Client: The target is a STAS domain-containing protein from Methanosphaera: MVKELEVVNIIPRILSIGEIAKELFKEINKISDNEIILNFKGVEYMCVSFAQEYGHQKKLSKKKITETNISKENENLLNLSKNLYIY
The starting nanobody is: QVQLQESGGGSVQPGGSLTLSCAASGYTSDYIIIGWFRQAPGKENEGVAAINIDSGKPTYADSVKGRFTISRDNAKDTVYLRMNSLKPEDTAIYYCASIRISRVTDAATFYWGQGTQVTVSS

A model of the two together, with the target as the first chain:
Amino acid sequence: MVKELEVVNIIPRILSIGEIAKELFKEINKISDNEIILNFKGVEYMCVSFAQEYGHQKKLSKKKITETNISKENENLLNLSKNLYIY
Amino acid sequence: QVQLQESGGGSVQPGGSLTLSCAASGYTSDYIIIGWFRQAPGKENEGVAAINIDSGKPTYADSVKGRFTISRDNAKDTVYLRMNSLKPEDTAIYYCASIRISRVTDAATFYWGQGTQVTVSS
Repeated sequence: MVKELEVVNIIPRILSIGEIAKELFKEINKISDNEIILNFKGVEYMCVSFAQEYGHQKKLSKKKITETNISKENENLLNLSKNLYIY
Repeated sequence: QVQLQESGGGSVQPGGSLTLSCAASGYTSDYIIIGWFRQAPGKENEGVAAINIDSGKPTYADSVKGRFTISRDNAKDTVYLRMNSLKPEDTAIYYCASIRISRVTDAATFYWGQGTQVTVSS
């Protein structure tokens, strides 16, 4: 089954630190659904520290996670952080 | 104002080698990362390798470790991606990107090149 979550209902609109990504995944892990759609509508911008922890947490998750309504710049940052650690 | 020009793409047989070049300039007080990304048909853009301009520290995606080497020629403001042991799954448009990371806000700004095609096929 698929569950959609609006990110800004769970965490702040400015995604500034990795702890915010940890909190997001803590909430995702409470959900029984195996497929999660994360809706990034309303997110203002995303920092590298958040994106790197997000990528780490996503790799650890057993769930299928899909992102929607993400800006091109934030998508580029997530794609960079998915495979690479740049600090 | 940042200008990026890729070169070195082409066609090669499996097991072959290619070296991509990215001419890039512009140092600032921010962190500057030069990275290579690739996009295969029907797939998402993915990071392949990146190098921190100040430290020279490279990083690689797991799928290319041991086969690809990123390096920098400080005298020419050029970053190279040496690709060895190429496989059909490496076929993609390869993009160079300059990534400026603010020391104050940790925000990243991407500047992209035009892309160069790499094709690995029999």

Consultant: Every structure and outcome here comes from computational prediction, not measurement.

Client: Numbering sequentially along each chain, the first candidate has P58L in the binder's CDR2. The starting design has no reliable placement, so P58's contacts are unknown. Does this swap weaken the interaction?

Consultant: No, the predicted interaction is essentially unaffected. The placement stays uncertain, and the starting design remains the incumbent.

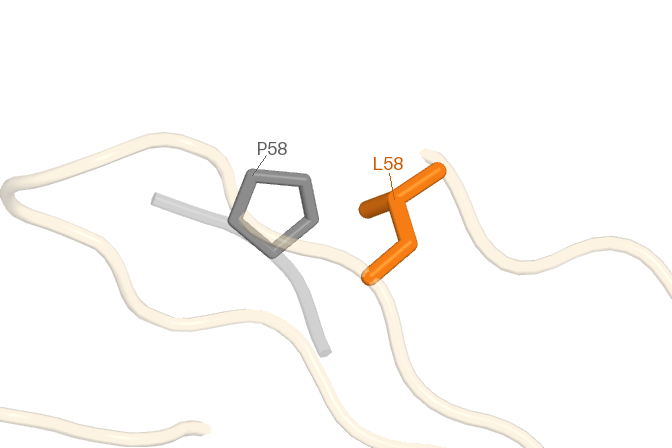
P58L, with the old side chain gray and the new one orange; target residues, otherwise blue, are too distant to appear. In every panel, a dashed line is a polar contact in that particular model; the text counts only contacts that most of the models share.

Client: I'm curious whether R100Q in CDR3, where the old contacts are also unknown, leaves the target bound more firmly.

Consultant: Yes, more firmly in the prediction, and it becomes the incumbent. The binder now docks convincingly, yet Q100 makes no lasting target contact, so contacts don't explain the gain.

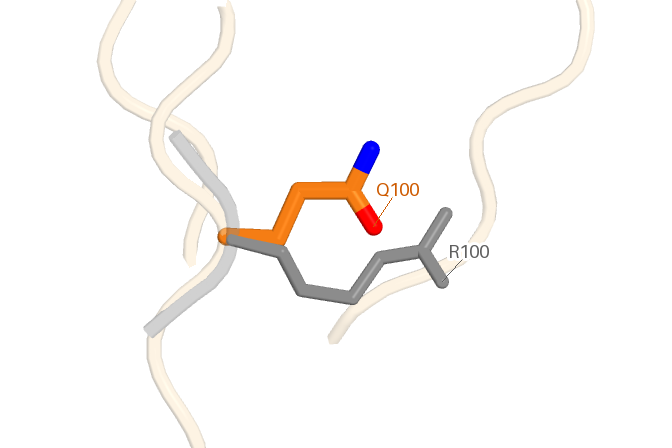
R100Q, with no target residue near enough to draw.

Client: In CDR3, D106 lies against target C47, V48 and Y87, hydrogen-bonding to the V48 and S49 backbone and the S49 and Y87 side chains. Binder F110 rests on target N76, L77 and L80, with a backbone hydrogen bond to E73. What's the likely effect of D106A with F110Y?

Consultant: Likely a large loss in predicted binding, with no dependable docking. Alanine cannot make aspartate's side-chain bonds, and tyrosine's hydroxyl may suit the leucines poorly. Either could be responsible.

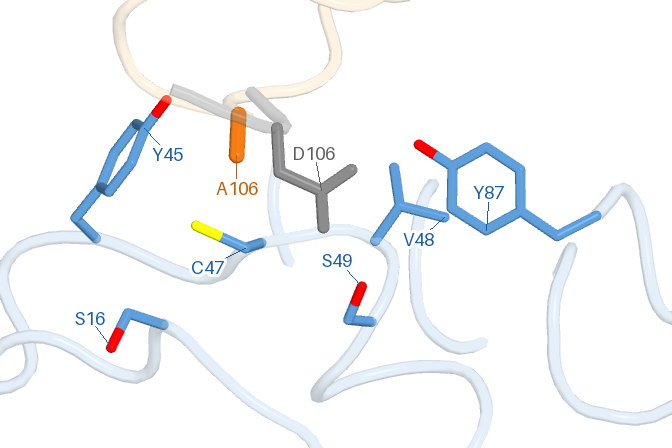
D106A overlaid on the earlier pose, with target C47, V48, S49 and Y87.

Client: In CDR3, A107 grazes target Y45, and A108 grazes target V48, E73 and L77. Compared with the incumbent, does A107T with A108R improve binding?

Consultant: No, predicted binding declines, and the placement becomes uncertain. Arginine may crowd a space that fits alanine, though neither swap is isolated.

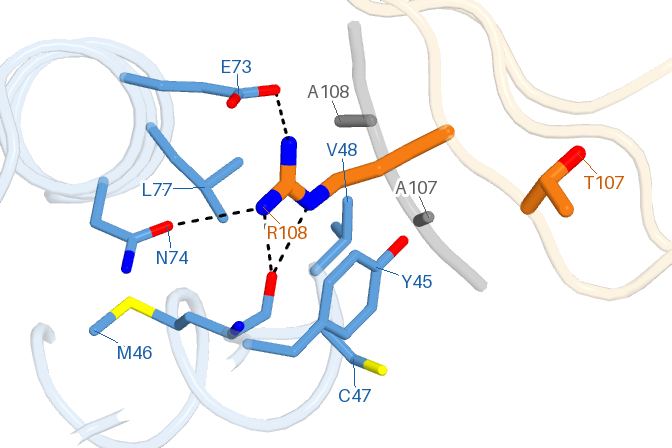
A107T and A108R, with target Y45, V48, E73 and L77.

Client: Y31 in CDR1 leans on target Y87. Assuming the Y31R candidate were built, would it beat the incumbent?

Consultant: Probably not; they're predicted to be even. R31 only brushes Y87, suggesting that an aromatic ring is dispensable here. The swap isn't kept.

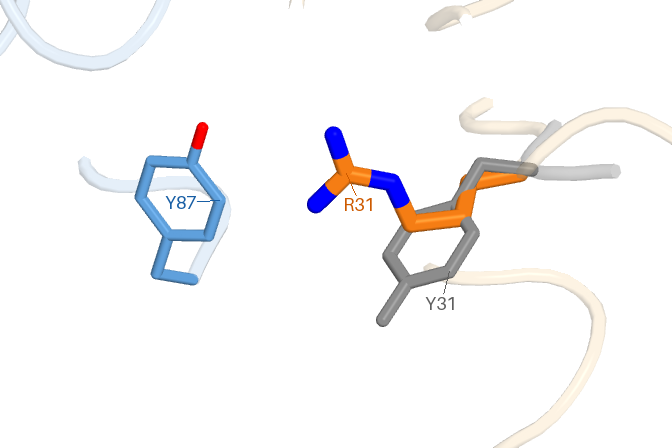
Y31R beside target Y87.

Client: In CDR3, I99 meets target L80, I101 meets target V48, T109 skims target E73, and F110 covers target N76, L77 and L80. Does combining I99A, I101V, T109V and F110L weaken the interaction?

Consultant: Yes, it weakens the modelled interaction, leaving no clear binding mode. Smaller side chains at 99, 101 and 110 may cover this nonpolar surface less fully.

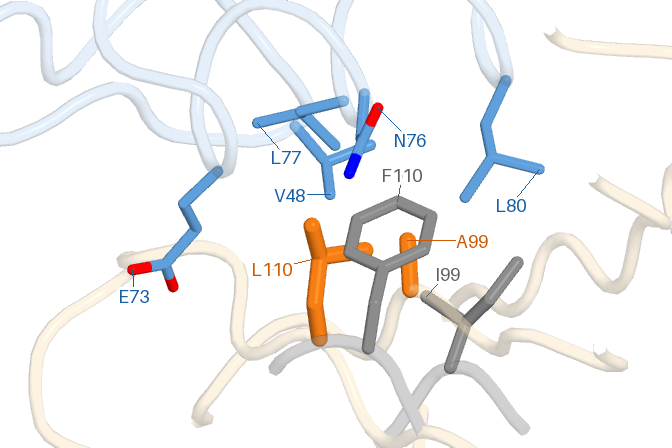
F110L and I99A, with target V48, N76, L77 and L80.

Client: T59 in CDR2 touches target L84 and hydrogen-bonds to the Y85 backbone. Binder D106 holds target V48 and S49, while A107 and T109 skim target Y45 and E73. I wonder whether T59I, D106N, A107N and T109I together hold the target more firmly.

Consultant: No, less firmly by prediction, and without a trustworthy placement. Losing threonine's hydroxyl or aspartate's charge could disrupt hydrogen bonding, but the effects can't be separated.

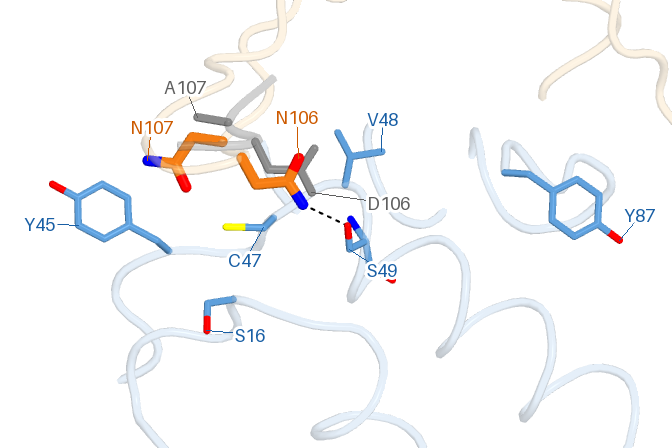
D106N and A107N, with target Y45, V48, S49 and Y87.

Client: I33 in CDR1 sits against target I86, and binder F110 against the target helix bearing L77 and L80. What should I expect from I33W with F110Q?

Consultant: Expect a loss in binding; the docking becomes unreliable. Tryptophan may be too bulky, or glutamine too polar for the leucines.

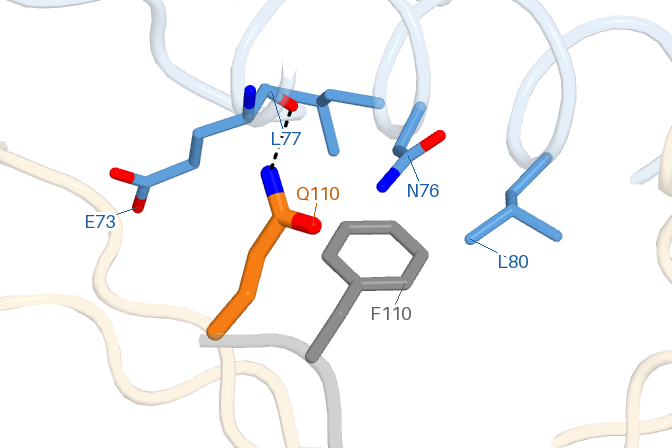
F110Q, with target E73, N76, L77 and L80.

Client: A50 in CDR2 lightly touches target L84 and I86. Binder Y31, T59 and F110 rest on target Y87, L84 and that helix, respectively. Does a candidate with Y31F, A50M, T59A and F110L improve on the incumbent?

Consultant: No, computed binding falls sharply, and no placement is convincing. Crowding by methionine, a lost threonine hydrogen bond and reduced helix coverage are all plausible causes.

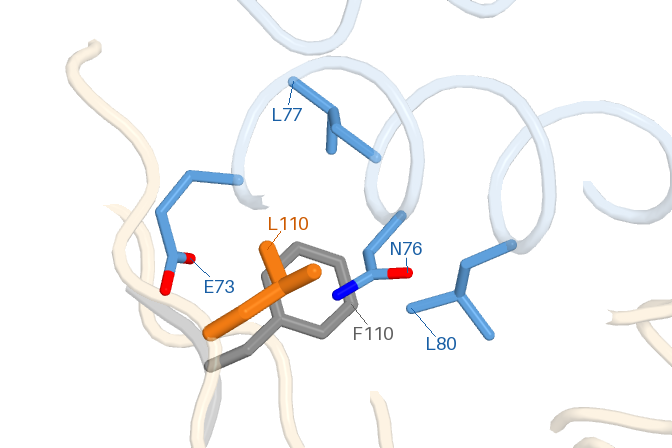
F110L, with target E73, N76, L77 and L80.

Client: Binder Y31 still leans on target Y87, and A107 grazes target Y45. If built, would Y31R with A107R beat the incumbent?

Consultant: Most likely, yes, by a wide predicted margin, and both swaps carry forward. R31 lies against Y87, while R107 lies against Y45 and forms a salt bridge with target E73. Binder K57 gains a hydrogen bond to the Y87 backbone and T59 gains contact with target Y85, though D106 stops packing against Y87. Since Y31R alone is neutral, A107R probably drives the gain, perhaps because arginine reaches both an aromatic ring and an acid.

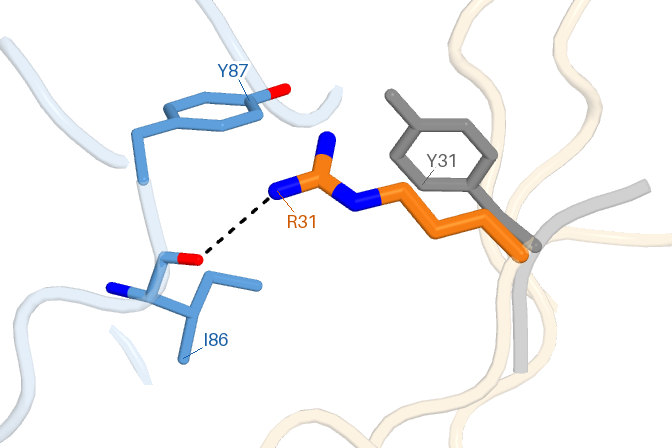
Y31R, with target I86 and Y87.

Client: I32 in CDR1 has no persistent target contact. Does I32T weaken the interaction?

Consultant: Yes, the predicted interaction weakens. T32 also stays off the target, but binder R31 and T59 lose their packing against target Y87 and Y85, suggesting an indirect effect on loop shape.

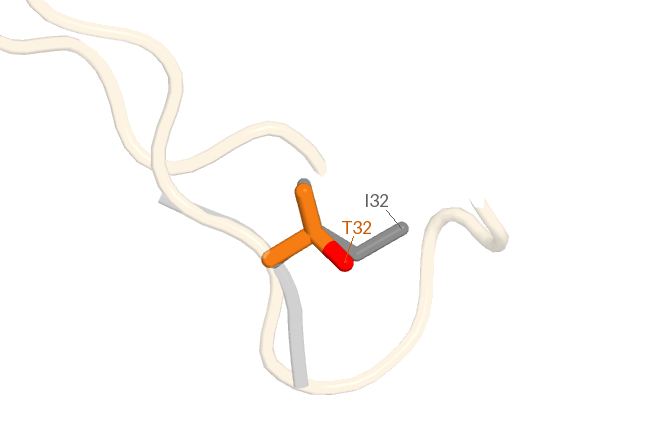
I32T, with no target residue close enough to show.

Client: Binder R31, I101 and D106 engage target Y87, V48 and the C47 to S49 stretch, respectively, and R107 engages target Y45 and E73. I'm curious whether R31N, I101E, D106G and R107M together give a firmer hold.

Consultant: No, a far weaker one is predicted. N31 disengages, E101 only brushes V48 and Y87, and G106 skims C47 without the hydrogen bonds. M107 keeps Y45 but loses the salt bridge. Binder I99 and F110 also slip off target L80, and new contacts from binder N45, T105 and A108 don't compensate. The lost polar bonds probably contribute.

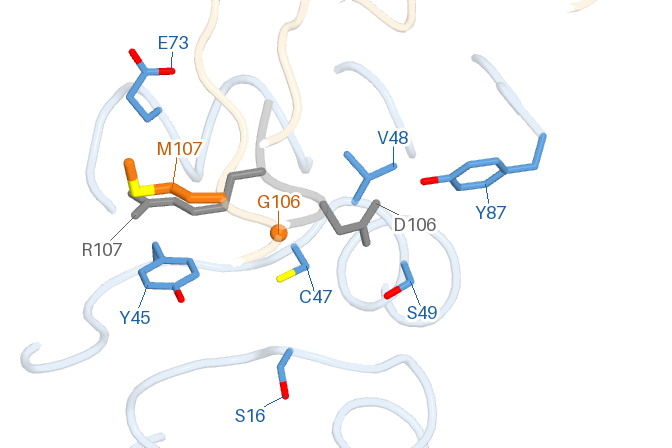
D106G and R107M, with target Y45, C47, V48, S49 and E73.

Client: Binder A50 just reaches target L84 and I86. What's the likely effect of A50G?

Consultant: Likely no real change in computed binding, so the incumbent stays. G50 grazes only L84; the methyl group apparently adds little.

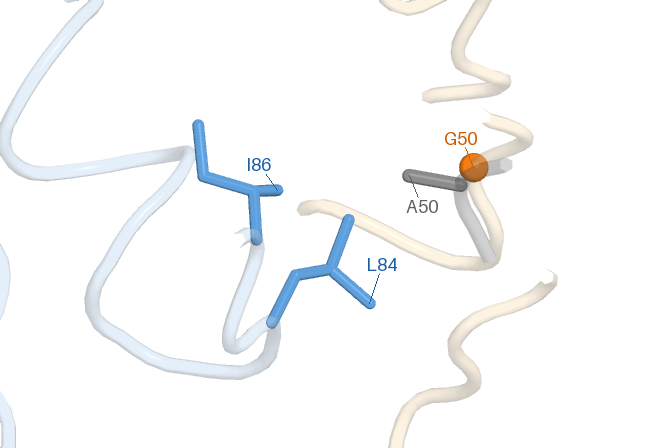
A50G, with target L84 and I86.

Client: K57 in CDR2 hydrogen-bonds to the backbone of target Y87. Against the incumbent, does K57R improve binding?

Consultant: No, predicted binding is on a par, and lysine stays. R57 makes the same bond, so either positively charged donor seems adequate.

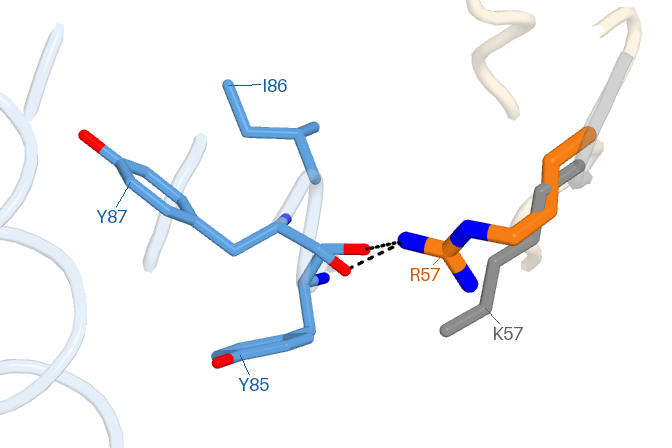
K57R, with target Y85, I86 and Y87.

Client: Binder I32, and N52, S55 and P58 in CDR2, all lack stable target contacts. Would a candidate built with I32T, N52D, S55N and P58L beat the incumbent?

Consultant: Most likely, yes; predicted binding improves, and it takes over. None of the new residues steadily touches the target, so contacts offer no explanation. I32T alone hurts and P58L is neutral in the starting design, which points to N52D, S55N or a combined effect.

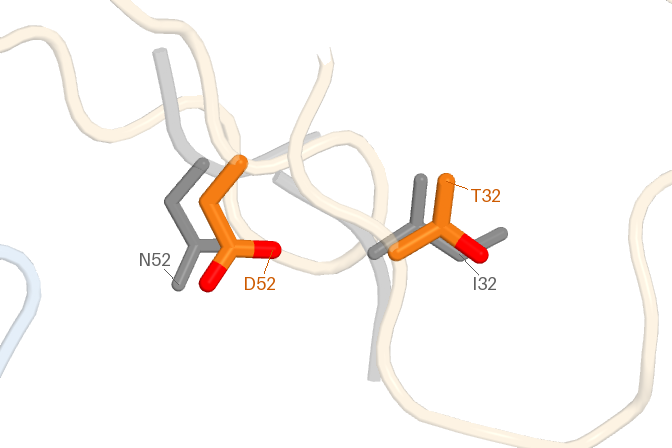
I32T and N52D, with no target residue within drawing range.

Client: Binder D106 still nestles against target C47 and V48 and hydrogen-bonds with V48, S49 and Y87. Does D106E weaken the interaction?

Consultant: Yes, it greatly weakens the predicted interaction. E106 keeps the S49 bonds and the backbone-to-backbone bond with V48, but loses the packing and its side-chain bonds to V48 and Y87. Binder R31's hydrogen bond shifts from the backbone of target I86 to that of Y87. The charge is unchanged, so glutamate is probably too long.

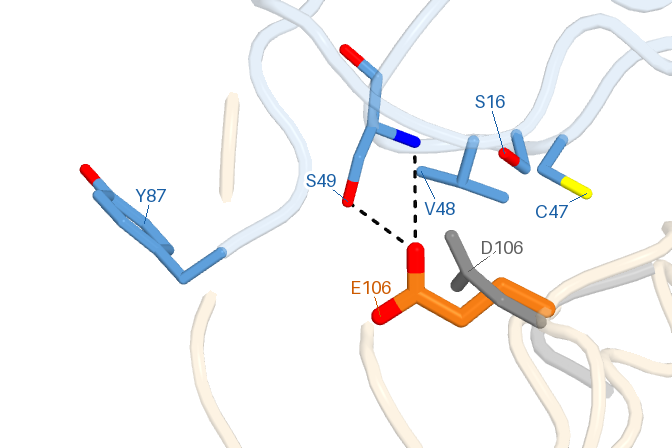
D106E, with target S16, C47, V48, S49 and Y87.

Client: Which design is best overall?

Consultant: The one carrying Y31R, I32T, N52D, S55N, P58L, R100Q and A107R. It has a confidently modelled interface and is predicted to bind far better than the start: QVQLQESGGGSVQPGGSLTLSCAASGYTSDRTIIGWFRQAPGKENEGVAAIDIDNGKLTYADSVKGRFTISRDNAKDTVYLRMNSLKPEDTAIYYCASIQISRVTDRATFYWGQGTQVTVSS

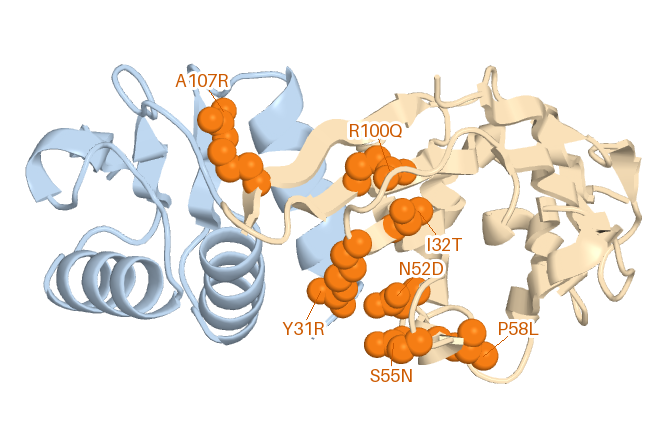
The final complex, with the target pale blue, the binder pale orange and the changed side chains as orange spheres.

Client: What does this target want from a binder?

Consultant: The predictions most clearly favor aspartate at binder position 106, a short acid that hydrogen-bonds to target V48, S49 and Y87. They also favor arginine at 107 against target Y45, although its salt bridge to E73 isn't evident in the final complex.

Nonpolar side chains cover much of the rest: binder I101 on target V48, I33 on target I86, and I99, F110 and framework F37 and W112 along the target helix from N76 to L80. Hydrogen-bond donors at binder 31, 57 and 59 meet the target backbone from Y85 to Y87, while framework E46, G47 and A61 meet target N83.

The predictions argue against lengthening or removing the acid at 106. Shrinking the nonpolar side chains of CDR3 or making them polar also looks unfavorable, though that evidence comes only from combined swaps.